Designing a minibinder for a DUF1610 zinc-ribbon protein

The target is a putative RNA-binding zinc-ribbon protein of the DUF1610 family, from Thermomonosporaceae. The sequence used here may be just one domain of it.

Target sequence: MQKQATTTRCASCGRPLRAASSVAAGRGPKCRAKVARQAREAARTRYAHKPQLVAKAEELLEAGGIVLVRGRVCRTVGSRGDQYLSHPDACNCRAGLRTRPYLCHHRIAADIYTAALGLAA

Starting binder, 90 residues: MSARRRYRRRLRRIIRRFKRLRRRIKRRRPSPRRDRLVNNLRVLIVFLEDGAEEAAEEAYDNMDTDNPELPRLWRRAARLFRRRRREQAQ

Here is the predicted structure of the unmutated complex.
């Protein structure tokens, strides 16, 4: 019977989710941790040409300076406390709005953060 | 055709018009003002493609430009967002 009705299942493994945080996240804690590790490793590979920016992005994530807004758009906190809107492909910080838009650590953080939430396409 | 499909189709058309506007502006003589507008439009387009309506509004509000086509396009987007929100509330 216990397959019924309001059961939310982990998007990774298919097992039922009971804890409210797991239901909200769509994955159990082990699968969330696995996806998060995979997202960080993918970012290290994808942005291997800019390791300092990856390190800054990881610091931002560890400090909790990023929150999901919608889709893959996040609100991020800059080093001086300013807030930006950041997506893996664009950010409205100074680097993102320069003459030649520069990859910033906010974009990398949004990439990792939303991939860890299972939102990467 | 469902309301959701109609919404997506209309949004795509609006996004294409923003992309066309950005391309036209990008062909103008390089300047800091032109570059900022081109880059702000890029941000706006990315947010629209992701369905982040409130973020797109913030990106639009931060644009400082006299281009009259931009407010016209934005009004179309804003009307579409208001209709969608009304339909969801019902």
């Amino acid at each position: 019977m216990q397959k019924q009705a309001t059961t939310t299942r982990c998007a990774s493994c298919g097992r039922p989710l009971r804890a409210a945080s797991s239901v909200a996240a769509g994955r159990g804690p082990k699968c969330r941790a696995k996806v998060a590790r995979q997202a960080r490793e993918a970012a290290r590979t994808r942005y291997a040409h800019k390791p300092q920016l990856v390190a800054k992005a990881e610091e931002l994530l560890e400090a909790g300076g990023i929150v999901l807004v919608r889709g893959r758009v996040c609100r991020t906190v800059g080093s001086r406390g300013d807030q930006y809107l950041s997506h893996p492909d664009a950010c409205n910080c100074r680097a993102g709005l320069r003459t030649r838009p520069y990859l910033c650590h906010h974009r990398i953080a949004a990439d990792i953060y939303t991939a860890a939430l299972g939102l990467a396409a | 055709m469902s309301a959701r499909r109609r919404y997506r189709r209309r949004l795509r058309r609006i996004i294409r018009r923003f992309k066309r506007l950005r391309r036209r502006i990008k062909r103008r003589r390089p300047s800091p003002r032109r570059d900022r507008l081109v880059n702000n439009l890029r941000v706006l387009i990315v947010f629209l493609e992701d369905g982040a309506e409130e973020a797109a509004e913030e990106a639009y509000d931060n644009m400082d430009t006299d281009n009259p086509e931009l407010p016209r396009l934005w009004r179309r987007a804003a009307r579409l967002f208001r209709r969608r929100r009304r339909e969801q509330a019902q």

The site spans target strands bearing Arg70, Val73, Arg75, Leu85 and His87, loops bearing Gly71, Arg72, Asp89 to Asn92 and Tyr102, and helical residues including Gly96, Leu97 and Arg107. It mixes nonpolar side chains and accessible backbone with several arginines. The binder meets it with its second helix, the following loop and its third helix.

Every structure and binding outcome described here is a computational prediction, not a measurement. Each variant is made from, and compared with, the best design so far, called the incumbent.

1. As far as predicted binding goes, changing binder glycine 51 to alanine is strongly detrimental. Gly51 lies in the loop after the second helix and only grazes target Arg70, yet with alanine the complex cannot be modelled confidently. So faint a contact explains little. Glycine can adopt backbone angles that strain other residues, and this loop may need them.

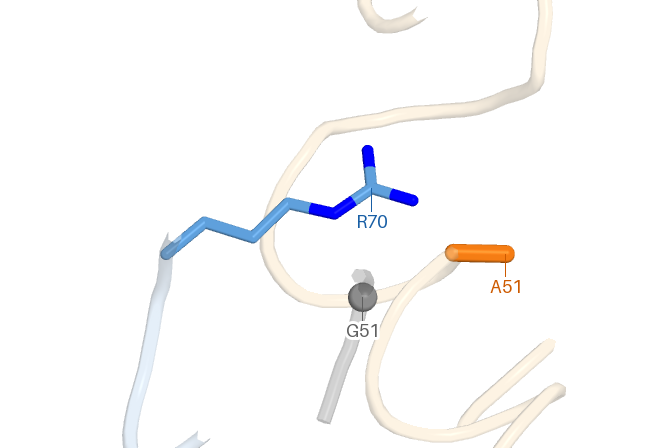
Binder glycine 51 to alanine near target Arg70, with the old side chain gray, the new one orange and target residues blue, as in all the close-ups. These views use one predicted model apiece and draw its polar contacts as dashes; only those that persist from model to model count as bonds in the text.

2. When binder valine 46 to serine is introduced into the incumbent, predicted binding is greatly weakened. Val46, on the second helix, rests against target His87, Asp89 and Ala90, whereas the serine variant finds no reliable placement. Serine is smaller and unbranched, so it probably leaves this space underfilled.

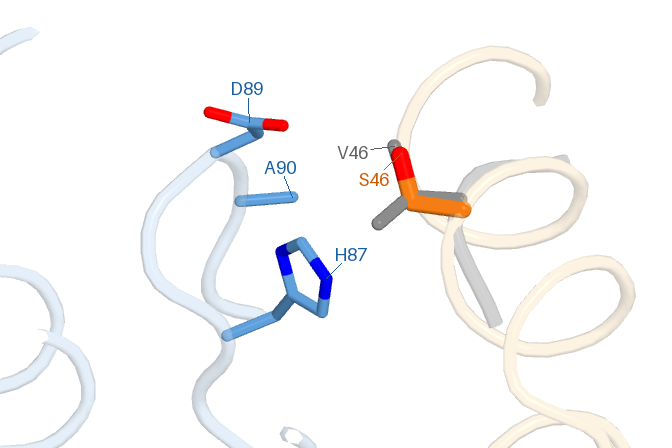
Binder valine 46 to serine, with target His87, Asp89 and Ala90.

3. Taken alone, the substitution of binder alanine 52 to arginine may well give much looser binding than the incumbent's. Ala52 sits in the loop with its methyl group against target Val73. With arginine, no dependable complex emerges, plausibly because so long a side chain has no room beside the target strand.

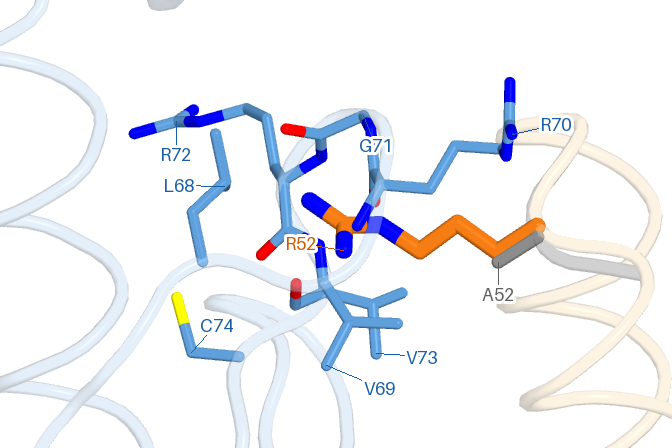
Binder alanine 52 to arginine, overlaid on the incumbent's pose, with target Leu68 through Cys74.

4. Relative to the incumbent, aspartate 50 to lysine makes the binder a far poorer predicted partner. Asp50, at the end of the second helix, nestles against target Gly71, Arg72 and His87 and hydrogen-bonds to the Arg72 backbone. The lysine variant has no trustworthy pose. Its amine cannot accept a hydrogen bond as a carboxylate does, and it would bring positive charge toward target arginines.

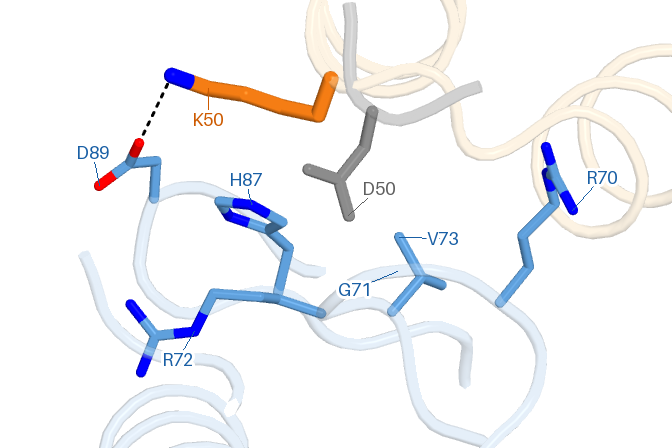
Binder aspartate 50 to lysine, with target Arg70 through Val73, His87 and Asp89.

5. With binder alanine 52 to isoleucine, predicted affinity decreases sharply. A larger nonpolar group might seem a good match for target Val73, but the alanine's contact gives way to an uncertain placement of the whole binder. Since arginine also fares badly, bulk looks a likelier cause than charge.

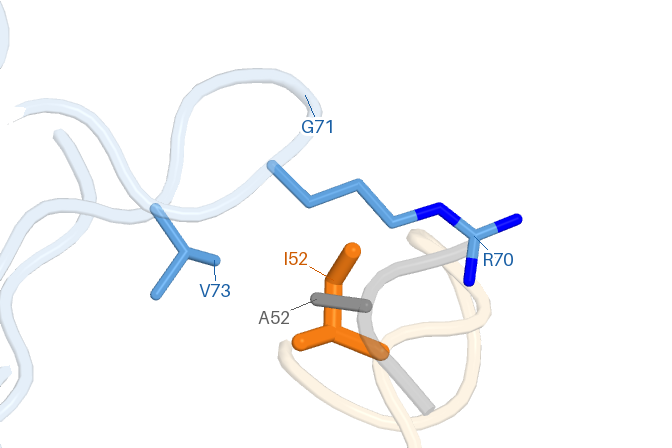
Binder alanine 52 to isoleucine, with target Arg70, Gly71 and Val73.

6. For predicted binding, binder valine 43 to methionine is about neutral. On the second helix, Val43 only brushes target Ala90, Cys91, Asn92 and Leu97, while methionine settles against Ala90, Cys91 and Asn92. Binder Asn39 gains a hydrogen bond to the target Gly96 backbone, and the binder Gly51 backbone gains one to target Arg70. However, Asn39 loses its packing and backbone hydrogen bond with target Leu97, and binder Asp35 loses its hydrogen bond to target Thr99. Gains and losses seem to cancel, and valine stays.

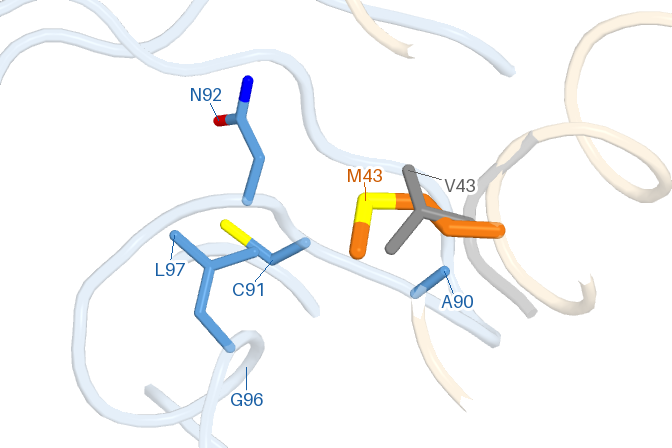
Binder valine 43 to methionine, with target Ala90, Cys91, Asn92, Gly96 and Leu97.

7. Introducing binder aspartate 50 to tryptophan severely weakens modelled binding, and no convincing complex remains. The large indole ring probably cannot fit where aspartate lies against target Gly71, Arg72 and His87. It also lacks an acceptor for the hydrogen bond to the Arg72 backbone.

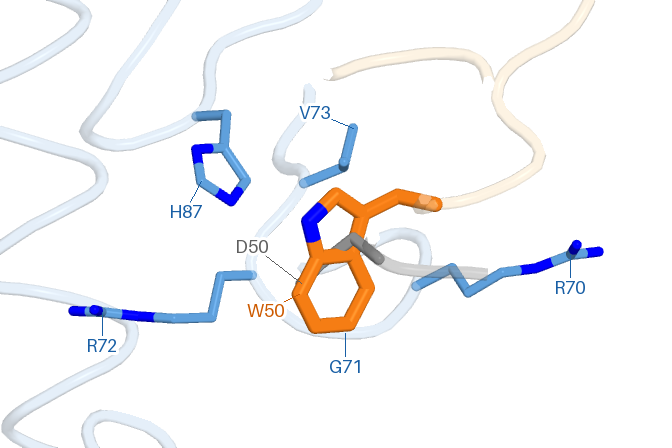
Binder aspartate 50 to tryptophan, with target Arg70 through Val73 and His87.

8. The binder glycine 51 to glutamine variant is expected to bind much less tightly than the incumbent. Glutamine could in principle turn the light touch on target Arg70 into a hydrogen bond, but the binder's position becomes uncertain instead. Together with the alanine result, this suggests that the loop does best with no side chain here.

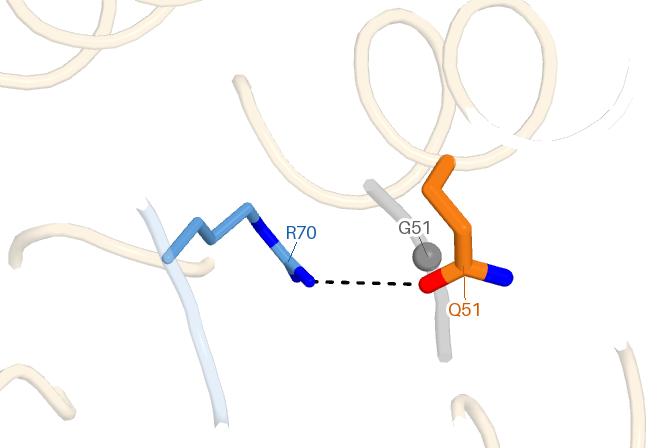
Binder glycine 51 to glutamine, with target Arg70.

9. Compared with the incumbent, phenylalanine 47 to histidine makes a far poorer binder in the prediction. Phe47 extends from the second helix onto target Val73 and Leu85, a nonpolar patch on the strands. Histidine yields no reliable pose. It is aromatic too, but its smaller, polar ring is probably a poor cover for these side chains.

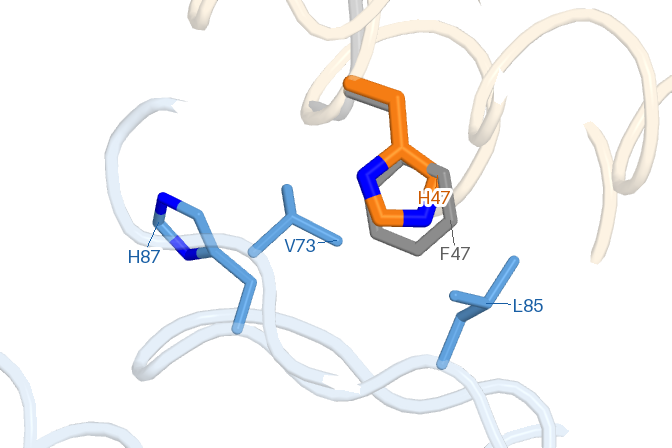
Binder phenylalanine 47 to histidine, overlaid on the incumbent's pose, with target Val73, Leu85 and His87.

10. The computed affinity of the binder alanine 55 to lysine variant falls steeply. Ala55, on the third helix, lies against target Leu85, and with lysine the binder cannot be placed with confidence. The longer side chain may hold the helix away from the strand, and its charge may be unwelcome near target Arg75. This variant cannot separate those explanations.

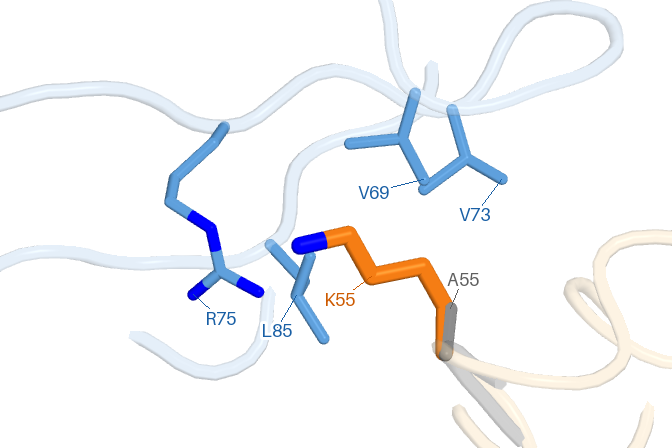
Binder alanine 55 to lysine, overlaid on the incumbent's pose, with target Val69, Val73, Arg75 and Leu85.

11. As far as modelled binding goes, binder aspartate 50 to leucine is highly detrimental, leaving no credible complex. Leucine resembles aspartate in outline but cannot hydrogen-bond to the target Arg72 backbone. That shortcoming, shared with lysine and tryptophan, suggests that the carboxylate itself matters here.

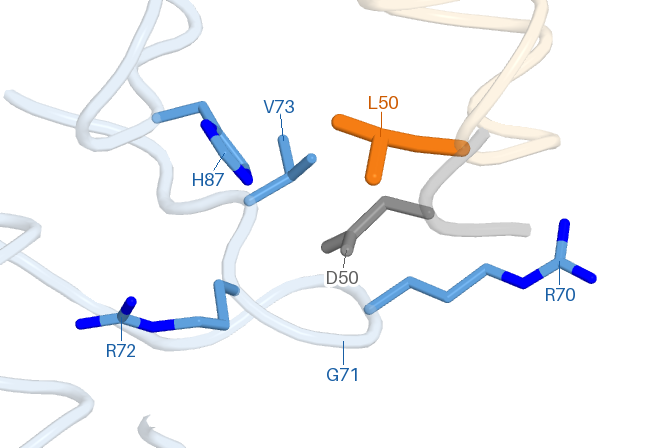
Binder aspartate 50 to leucine, with target Arg70 through Val73 and His87.

12. When binder phenylalanine 47 to glutamate is introduced, predicted binding is drastically weakened and the pose becomes uncertain. In place of a ring on target Val73 and Leu85, glutamate offers a charge that is costly to bury. As with histidine, the likely problem is the loss of a broad nonpolar surface.

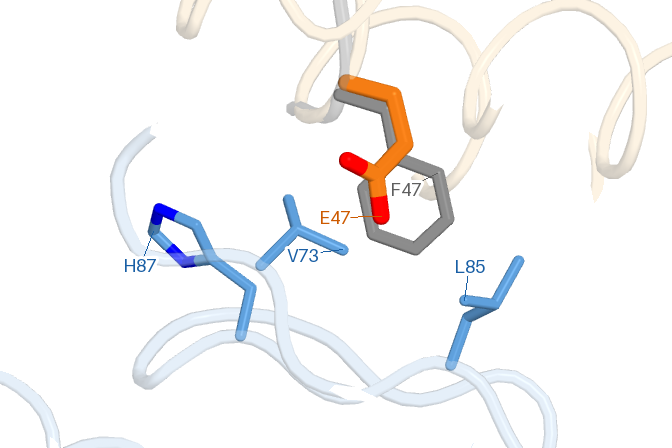
Binder phenylalanine 47 to glutamate, overlaid on the incumbent's pose, with target Val73, Leu85 and His87.

13. On its own, binder alanine 52 to glutamate may well loosen binding greatly. An acid might be expected to suit target Arg70 and Arg72, but no dependable arrangement replaces the alanine's fit against Val73. Positive, nonpolar and negative replacements all fare badly, which points to a limit on size.

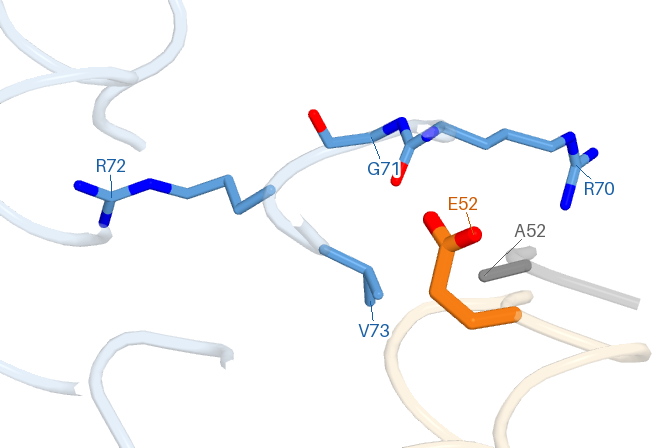
Binder alanine 52 to glutamate, with target Arg70 through Val73.

14. Relative to the incumbent, valine 46 to aspartate makes the binder a much poorer predicted partner, with no well-defined pose. Aspartate would put negative charge where valine touches target Asp89, His87 and Ala90, so repulsion is plausible. Like serine, it also lacks valine's branch at the beta carbon, the side-chain atom nearest the backbone.

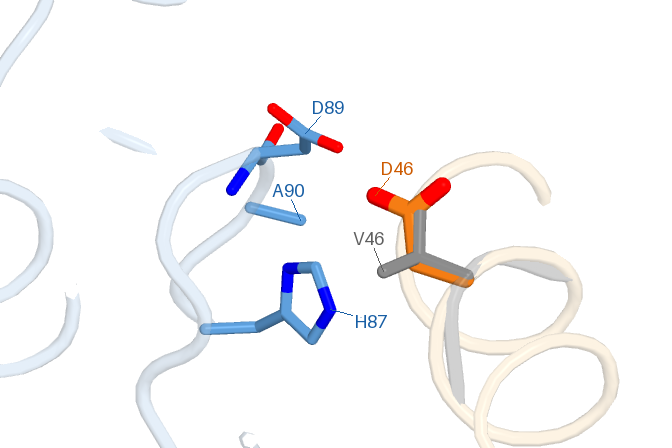
Binder valine 46 to aspartate, overlaid on the incumbent's pose, with target His87, Asp89 and Ala90.

15. With binder arginine 5 to glutamate, predicted affinity increases. Position 5 is on the first helix, and neither side chain makes a lasting contact with the target. The only interface change is the loss of the hydrogen bond from binder Asp35 to target Thr99, so the contacts do not explain the gain. Glutamate may stabilize the start of an arginine-rich helix, or ease long-range repulsion between two positively charged proteins. This variant becomes the incumbent.

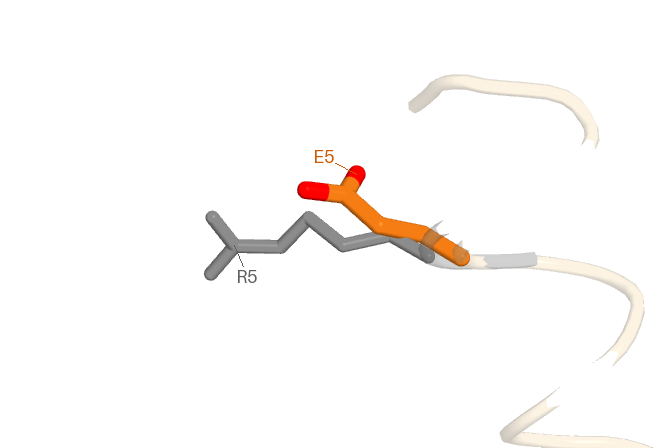
Binder arginine 5 to glutamate, with no target residue close enough to be drawn.

16. For predicted binding, binder arginine 42 to lysine is roughly neutral. In the incumbent's second helix, Arg42 hydrogen-bonds to the target Asp89 backbone and leans on Tyr102, but sits near the like charge of Arg107. Lysine merely skims Asp89. Binder Asp50 gains packing on target Val73, while binder Asn39 loses its packing and backbone hydrogen bond with target Leu97. Reduced repulsion may help offset the lost contacts. The incumbent keeps Glu5 and Arg42.

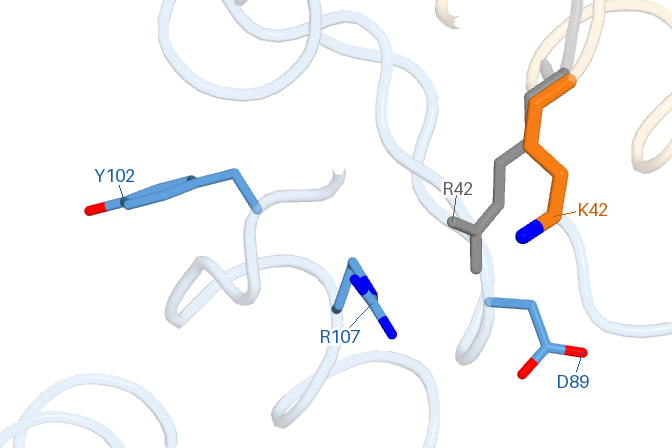
Binder arginine 42 to lysine, with target Asp89, Tyr102 and Arg107.

17. When binder valine 46 to threonine is introduced into the incumbent, predicted binding is improved. Threonine still rests on target His87 and Ala90 but no longer on Asp89, and binder Val43 gains packing against target Cys91. Unlike serine and aspartate, threonine preserves valine's beta-branched shape. It probably fills the same space, with a hydroxyl that suits the partly polar surroundings, although no new hydrogen bond appears. The substitution is kept.

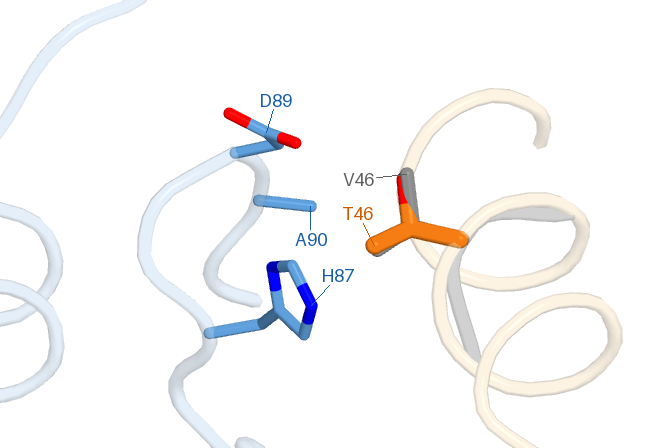
Binder valine 46 to threonine, with target His87, Asp89 and Ala90.

The best design overall combines arginine 5 to glutamate with valine 46 to threonine. It is predicted to bind far better than the starting design, and its interface is modelled with confidence.

Final sequence: MSARERYRRRLRRIIRRFKRLRRRIKRRRPSPRRDRLVNNLRVLITFLEDGAEEAAEEAYDNMDTDNPELPRLWRRAARLFRRRRREQAQ

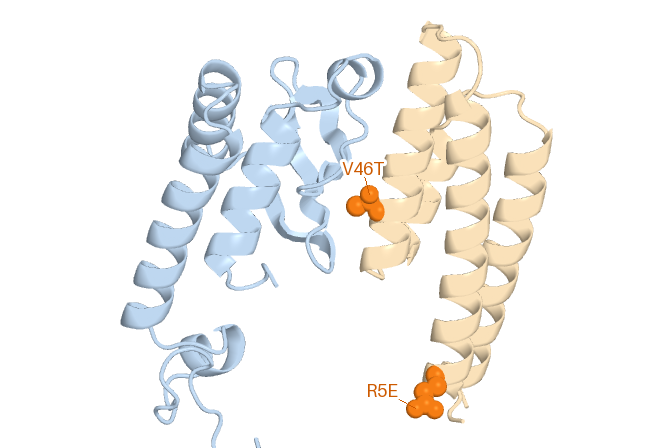
The whole final complex, with the target pale blue, the binder pale orange and the side chains that differ from the start as orange spheres.

The predictions favor a closely fitted core on binder positions 46 to 55. Position 46 does best with a small beta-branched residue, threonine ahead of valine, against target His87 and Ala90. Position 47 favors a nonpolar ring over target Val73 and Leu85, and position 50 an aspartate that hydrogen-bonds to the target Arg72 backbone. Glycine at 51 and alanines at 52 and 55 appear to let the loop and third helix lie close to the target strands.

Around this core, binder Glu58 forms a salt bridge with target Arg75, and binder Asn39 and Asn40 meet target Leu97, though none of these is tested by substitution. Binder position 42 accepts arginine or lysine, and position 43 valine or methionine. Away from the interface, glutamate is favored over arginine at binder position 5.

What the predictions advise against is added bulk at binder positions 51, 52 and 55, polar replacements for Phe47, loss of the carboxylate at 50, and loss of the branched shape at 46.